The target is an anti-sigma factor antagonist from Nonomuraea. Its site is a largely nonpolar surface formed by helices and neighbouring loops, bordered by acidic and basic side chains. The binder is a helical miniprotein of 65 residues. All structures and binding effects described here are computed predictions, with no input from experiment.

Target sequence: MHAPFAITSEYFGDTAVISLIGELDTTRCPQLDEALGASLSGGRIHLVVDTAELTFCDSMGLRTFLDYVERARQAGGWLRMAGVRGVLRRLLDVTGVSAVVPIDPDVPTALRARLPGGDALGL

Starting binder sequence: SKSLLELVKDLLDSVEGPIDNISYPFKENGGSEEVEEEFEKLEEKVEEFIEKNKDKIEEVIKKNQ

Structure prediction before any mutation:
């Protein structure tokens, strides 16, 4: 309740950029689940989770990312993370999450991975 | 692969407490003695998980070669 958290979504064809701002804890994971789930059900099978403004992520947050890695794959797409730095990067490395979730330095880089052999414009 | 994803999920289950201790935002960007101590605890638990699950981990690695 006391920690701020916000999600913004931006759509580029079959790709959603879900930006996380503030502190993602167990009480906020339903909001993340709703945003990622709505993106997939709306046909956005490529999910870019932008963590550049994320200041906290607990184990439930990490589990939510892994759940959506699998769900995006089942839909024929993927989930990637962008803007991962500092303590979060170390946490992902130590836990092995970075072995199953591709990490890009920024959103533009992640967006270039939207289609095998193609660009984000649906080629 | 699916089996690697499952292994990572199992690891997360075993280290839930240490992860939640590290993620506190006032200690973000490291350098604090408290964050390093919590990472040492997490790394110890990860090592314990790896040793306990050594055969399963070797099987996953073998399948990905």
């Amino acid at each position: 309740m006391h920690a701020p958290f916000a999600i913004t979504s931006e759509y580029f064809g079959d790709t959603a950029v879900i930006s996380l701002i503030g502190e993602l804890d167990t009480t906020r994971c339903p909001q993340l689940d709703e945003a990622l789930g709505a993106s997939l059900s709306g046909g956005r099978i490529h999910l870019v989770v932008d963590t550049a403004e994320l200041t906290f992520c607990d184990s439930m947050g990490l589990r939510t990312f892994l759940d959506y890695v699998e769900r995006a794959r089942q839909a024929g797409g993927w989930l990637r993370m962008a803007g991962v730095r500092g303590v979060l990067r170390r946490l992902l490395d130590v836990t092995g999450v970075s072995a199953v979730v591709p990490i890009d330095p920024d959103v533009p880089t992640a967006l270039r991975a939207r289609l095998p052999g193609g660009d984000a414009l649906g080629l | 692969s699916k089996s690697l994803l499952e292994l990572v999920k199992d690891l997360l289950d075993s280290v839930e407490g240490p992860i939640d201790n590290i993620s506190y935002p006032f200690k973000e960007n490291g350098g604090s003695e408290e964050v390093e101590e919590e990472f040492e605890k997490l790394e110890e638990k990860v090592e314990e998980f790896i040793e306990k699950n050594k055969d399963k981990i070797e099987e996953v690695i073998k399948k990905n070669q």

Each step makes one or more replacements in the parent sequence, meaning the best binder so far, and is compared with it. Residues belong to the binder unless identified as the target's.

The first step is Leu12→Ile + Lys27→Arg, both in the first helix. Leu12 rests against target Leu62, Leu66, Thr95 and Val97, while Lys27 has no lasting partner. The pair is predicted to stabilize the complex and becomes the parent sequence. Ile12 keeps only target Leu62, but Arg27 lies against target Phe56 and forms a salt bridge with target Glu23, and Glu16 pairs with target Arg63. The added charge pairs may explain the gain, although neither replacement is tested alone.

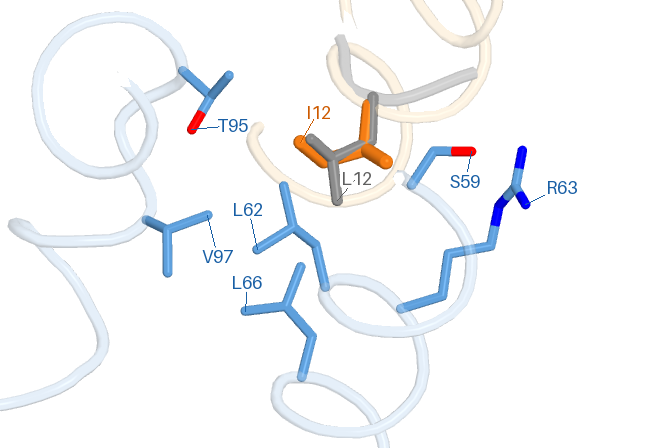
Leu12→Ile, with the old side chain in gray, the new one in orange, and target residues including Leu62, Leu66, Thr95 and Val97 in blue. Dashes in these pictures mark polar contacts in a single prediction; only those that persist from model to model count as bonds in the text.

Phe39→Arg changes a second-helix ring that contacts target Val87, Arg90, Leu91 and Val94. The variant comes out far behind in the prediction. Of these partners, Arg39 retains only target Arg90, so the likely cost is lost nonpolar packing together with repulsion between two positive charges.

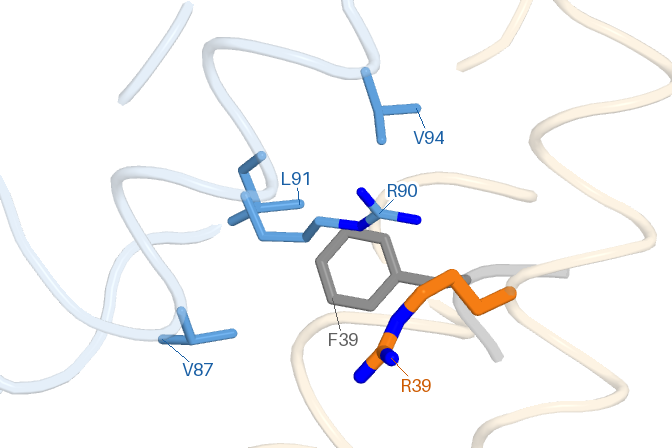
Phe39→Arg beside target Val87, Arg90, Leu91 and Val94.

In the first helix, Val8→Leu enlarges a side chain seated on target Gly96, Val97 and Val100. This is predicted to destabilize the complex. Leu8 loses target Val97, while Leu5 and Ile19 lose target Leu66 and Thr95, respectively. Leucine is also nonpolar, which suggests that its shape fits less well.

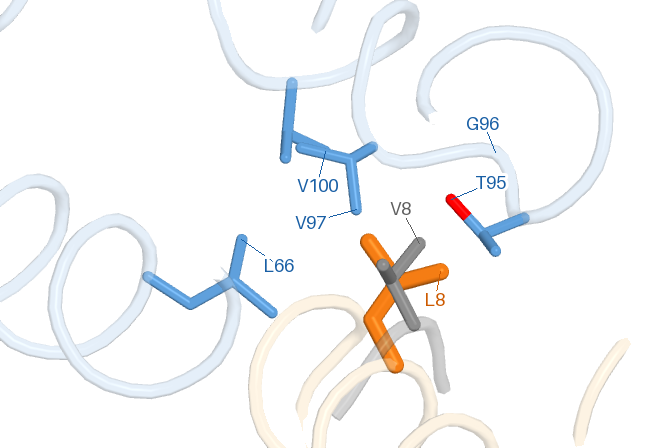
Val8→Leu with target Gly96, Val97, Val100 and their neighbours.

Asp13→Gly + Arg27→Glu alters two salt-bridging residues: Asp13 pairs with target Arg63, and Arg27 pairs with target Glu23 while touching target Phe56. Predicted stability is essentially unchanged, and the parent sequence is retained. Both bridges disappear, but Phe26 gains a backbone hydrogen bond with target Thr55 and contacts with target Cys57 and Leu88. These may offset the losses.

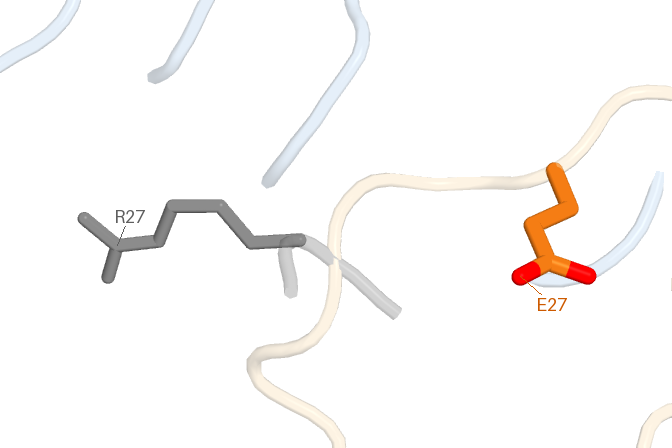
Arg27→Glu, with the old binder laid onto the new pose and no target residue near enough to be drawn.

Ile22→Met concerns a first-helix residue that only grazes target Val87. The variant comes out about level in the prediction and is not carried forward. Met22 makes only marginal contact with target Phe56 and Val87, consistent with a peripheral position. Ile19 loses target Leu62 and Ser23 loses its hydrogen bond to target Cys57, without an evident net cost.

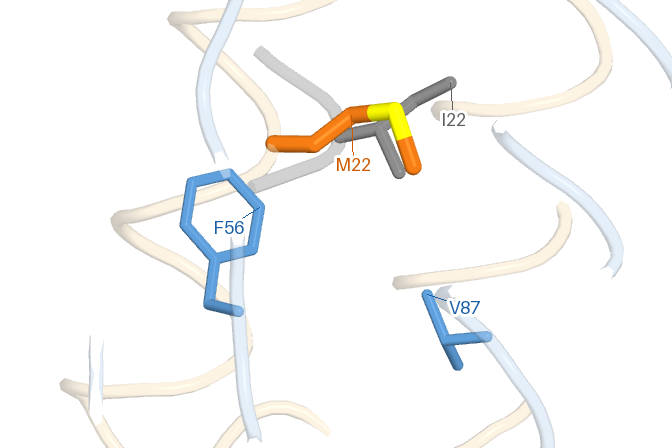
Ile22→Met near target Phe56 and Val87.

The next step, Val8→Trp + Leu11→Gln, changes adjacent turns of the first helix. Val8 sits on target Gly96, Val97 and Val100, and Leu11 on target Thr95. Together they are predicted to destabilize the complex strongly. Trp8 keeps the valine's partners and both new residues donate hydrogen bonds to the target backbone, but Leu5 loses target Leu66 and Glu43 loses its salt bridge with target Arg90. Tryptophan's bulk or the cost of burying a polar glutamine could be responsible.

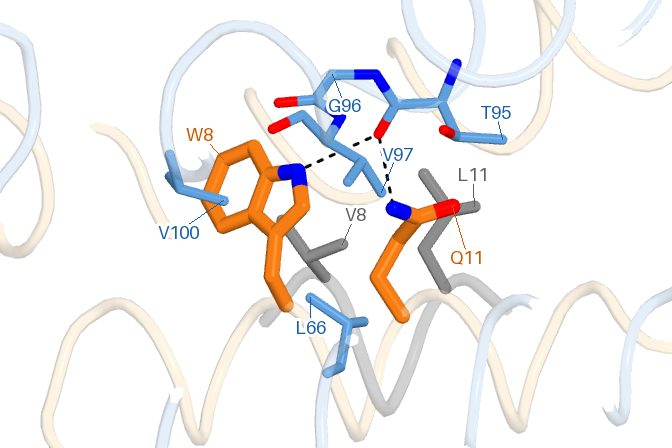
Val8→Trp + Leu11→Gln with target Leu66, Thr95, Gly96, Val97 and Val100.

Ile12→Asp + Tyr24→Asn replaces an isoleucine in contact with target Leu62 and a tyrosine, further along the same helix, that brushes target Phe56. The design falls far behind in the prediction. The binder cannot be placed reliably, so no new contacts can be assigned. A carboxylate facing nonpolar residues is plausibly costly, but removing the aromatic ring may also matter.

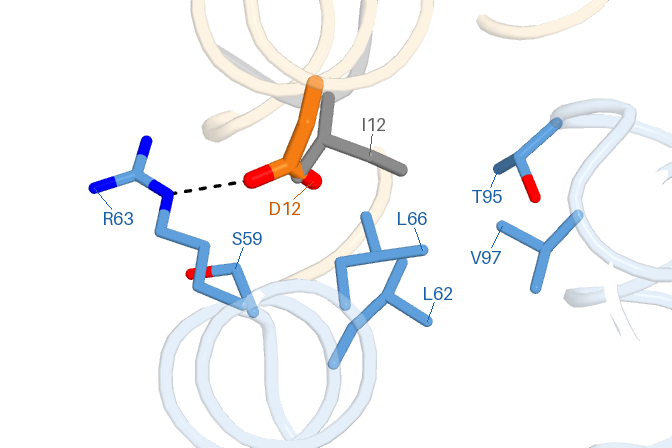
Ile12→Asp with target residues including Leu62, Leu66, Thr95 and Val97.

Asp20→Ile exchanges a first-helix carboxylate that lies near the like-charged target Asp58 and hydrogen bonds to the side chain and backbone of target Ser59. A less stable complex is predicted. Ile20 touches target Ser59 and Leu91 but cannot form those bonds, and Ile19 loses target Leu62 and Leu91. The hydrogen bonds appear to be worth more than any relief from charge repulsion.

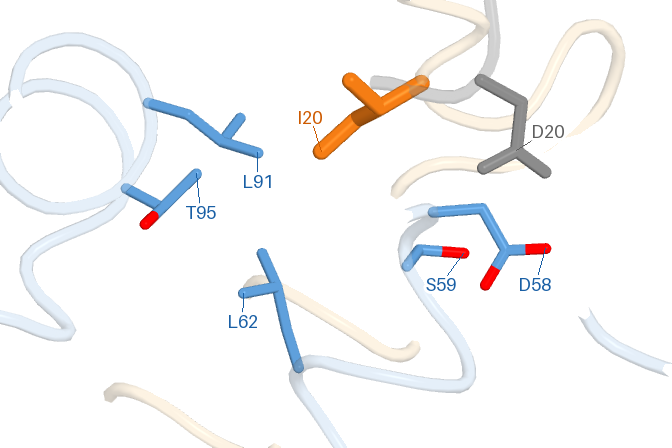
Asp20→Ile among target Asp58, Ser59, Leu62, Leu91 and Thr95.

On the second helix, Leu42→Lys changes a residue whose only target partner is Val94. The predicted destabilization is large. Lys42 finds no stable contact, the binder shifts, and Phe39 loses target Leu91. The leucine probably helps seat this helix, a larger role than its modest contact would suggest.

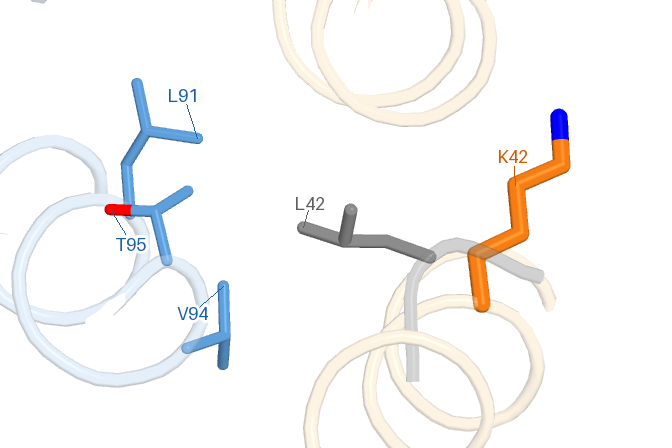
Leu42→Lys near target Leu91, Val94 and Thr95.

Val8→Ser + Lys9→Arg alters the valine on target Gly96, Val97 and Val100, along with a lysine that lies on target Leu66 and pairs with target Asp67. This combination comes out behind in the prediction. Ser8 trades its packing for a hydrogen bond to the backbone of target Thr95, Arg9 keeps only the salt bridge, and Leu4 loses target Val100. Reduced nonpolar contact is a likely cause, though it cannot be assigned to one replacement.

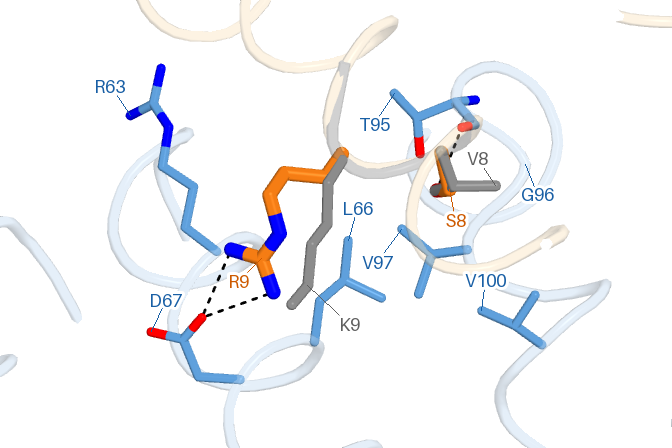
Val8→Ser + Lys9→Arg with target residues including Leu66, Asp67, Thr95 and Val100.

Ser23→Met replaces a small first-helix residue that touches target Phe56 and hydrogen bonds to the backbone of target Cys57. It comes out ahead in the prediction and joins the parent sequence. Met23 gives up the hydrogen bond but reaches across target Phe56, Val87 and Leu91, suggesting that its flexible chain fills nonpolar space that serine leaves open. Elsewhere, Ile12 gains target Leu66 and Val97 and Tyr24 settles against target Phe56, while Leu5 and Ile19 lose some contact.

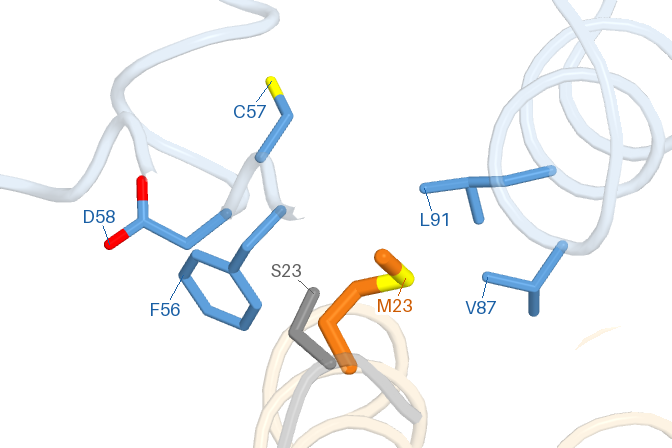
Ser23→Met among target Phe56, Cys57, Asp58, Val87 and Leu91.

One helical turn away, Ile19→Thr changes a residue in contact with target Ser59, Leu62 and Leu91. The complex is predicted to be much less stable. Thr19 retains target Ser59 and Leu91 but loses target Leu62, and Ile12 loses target Leu66. Threonine preserves the branching of isoleucine, so its smaller size and polar hydroxyl are the probable liabilities.

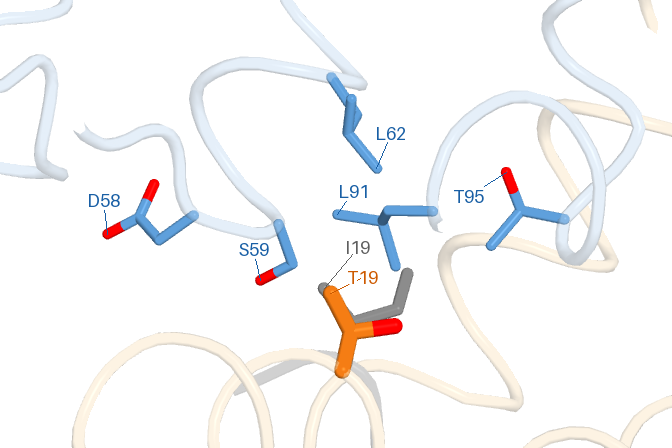
Ile19→Thr with target Ser59, Leu62, Leu91 and nearby residues.

Val8→Ala + Glu36→Ile involves both helices, with Val8 resting on target Gly96, Val97 and Val100 and Glu36 pairing with target Arg90. The prediction puts this variant behind the parent sequence. Ala8 reaches only target Val100, which Leu5 no longer touches, and Ile36 has no persistent partner. Thinner packing and the missing salt bridge could each contribute.

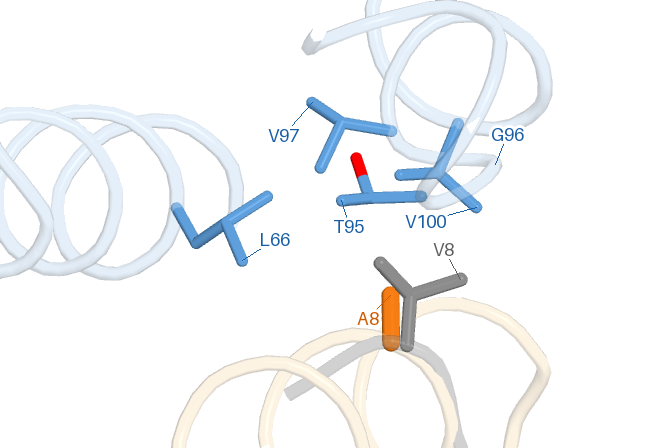
Val8→Ala beside target residues including Gly96, Val97 and Val100.

Lys9→Ile changes a first-helix lysine that, in the current parent sequence, lies against target Leu66 without a salt bridge. The replacement is predicted to stabilize the complex and is carried forward. Ile9 keeps the same partner, Ile12 gains target Leu62, and Asp13 packs against target Arg63, although other contacts lapse, including the bridge from Glu16 to that arginine. An uncharged, nonpolar side chain probably covers the target leucine more favorably.

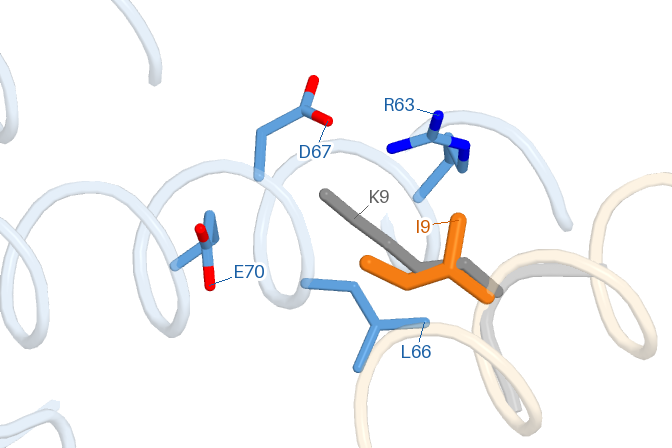
Lys9→Ile with target Arg63, Leu66, Asp67 and Glu70.

Glu16→Ala shortens a first-helix side chain that now touches target Ser59. It has no clear effect on predicted stability, so the parent sequence stands. Ala16 scarcely reaches the serine, while Ile9 gains contact with target Arg63. The glutamate seems to contribute little in this setting.

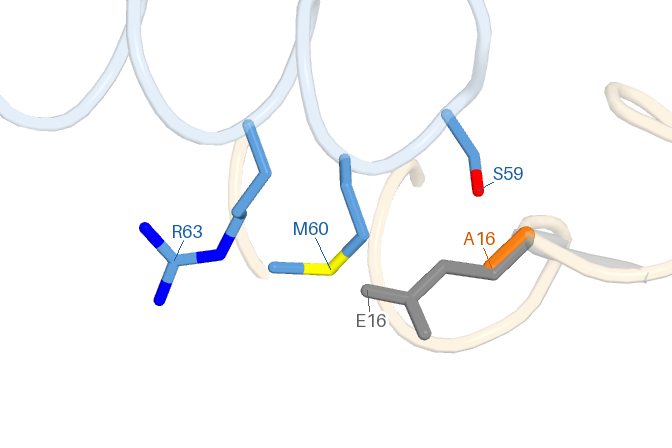
Glu16→Ala near target Ser59, Met60 and Arg63.

Tyr24→Asn is next made alone, at a point where the tyrosine lies against target Phe56 and Asp58 and hydrogen bonds to the latter. It is predicted to destabilize the complex substantially. Asn24 only skims target Phe56, and Ile12 loses target Leu62. Asparagine apparently lacks the reach and flat surface that let tyrosine serve both an aromatic and an acidic partner.

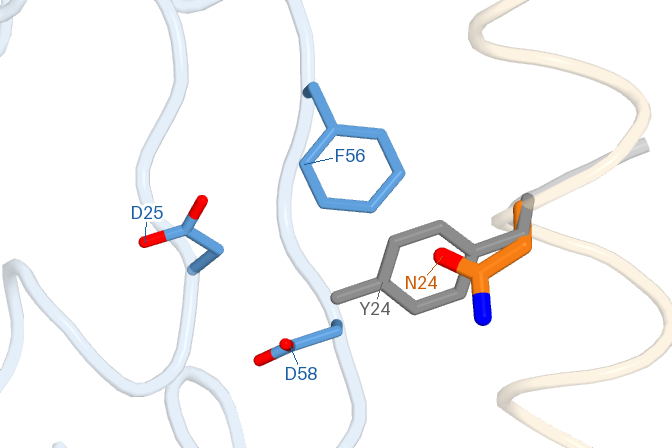
Tyr24→Asn with target Asp25, Phe56 and Asp58.

Glu36→Tyr replaces a second-helix salt-bridge partner of target Arg90. The variant trails the parent sequence in the prediction. Tyr36 makes only glancing contact with the arginine, which pairs with Glu43 instead. That alternative apparently does not make up for the loss of the acid at position 36.

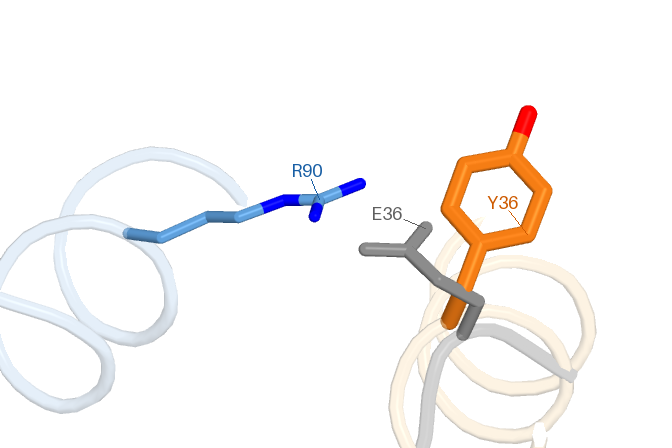
Glu36→Tyr beside target Arg90.

Also in the second helix, Val35→Tyr + Phe39→Met changes a valine with no regular target contact and the ring lying on target Val87, Arg90 and Val94. The pair is predicted to destabilize the complex. Met39 keeps target Arg90 and Val94, while Tyr35 takes over target Val87. Sharing this surface may be less effective than covering it with one ring, but the two effects are not separated.

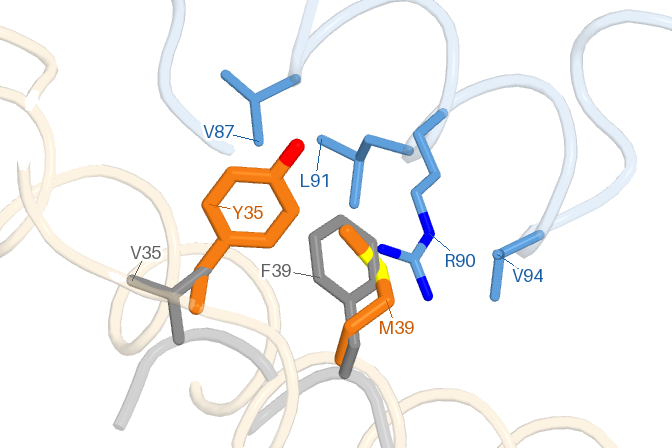
Val35→Tyr + Phe39→Met with target Val87, Arg90, Leu91 and Val94.

Asp20→Ser returns to the aspartate that hydrogen bonds to target Ser59 near target Asp58. It comes out behind in the prediction. Ser20 has no sustained target contact, and Tyr24 no longer packs against target Asp58. As with isoleucine here, the hydrogen bonds vanish, suggesting that polarity alone cannot substitute for the carboxylate's reach and geometry.

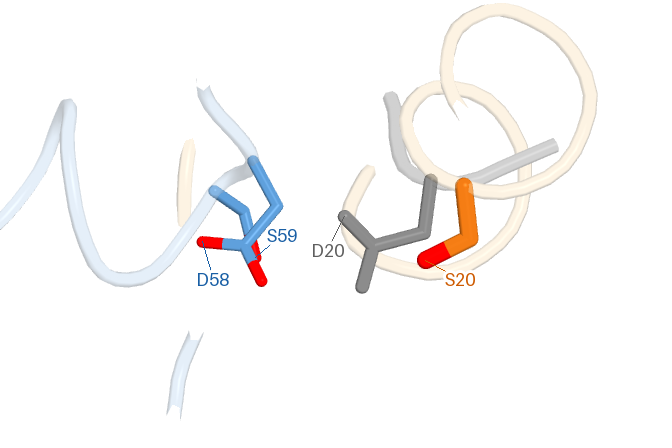
Asp20→Ser near target Asp58 and Ser59.

The best design overall carries Lys9→Ile + Leu12→Ile + Ser23→Met + Lys27→Arg. It comes out far ahead of the starting binder in the prediction, and its interface is modelled with confidence.

Final binder sequence: SKSLLELVIDLIDSVEGPIDNIMYPFRENGGSEEVEEEFEKLEEKVEEFIEKNKDKIEEVIKKNQ

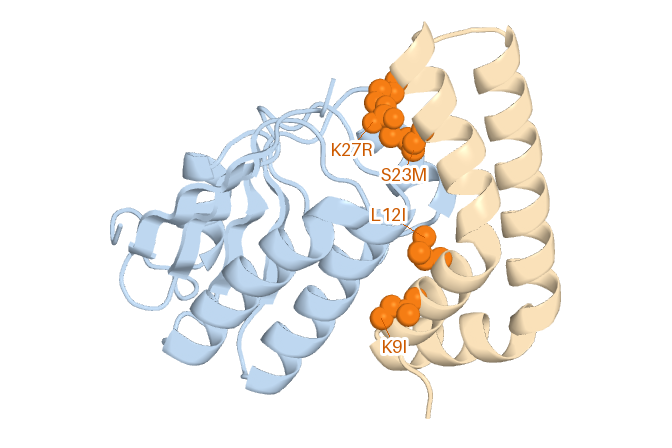
The final complex, with the target in pale blue, the binder in pale orange, and side chains that differ from the start as orange spheres.

Against this target, the predictions favor a continuous nonpolar face along the binder's first helix. Val8, supported by Leu4 and Leu5, fits the region around target Val100, and every variant that changes it falls behind. Ile9 and Ile12 cover target Leu66, Ile19 meets target Leu91, and the long side chain of Met23 spans target Phe56, Val87 and Leu91. On the second helix, they favor an aromatic ring at 39 and a nonpolar residue at 42, both against target Val94.

The favored polar residues have specific partners: Asp20 with target Ser59, Tyr24 with target Asp58 and Phe56, and Glu36 with target Arg90. Positions 16 and 22 appear more tolerant, as do 13 and 27 when changed together. The changes to avoid are positive charge at 39 or 42, a smaller polar residue at 19 or 24, and loss of the acids at 20 and 36. Charge at 12 is also suspect, although that evidence comes only from a paired replacement.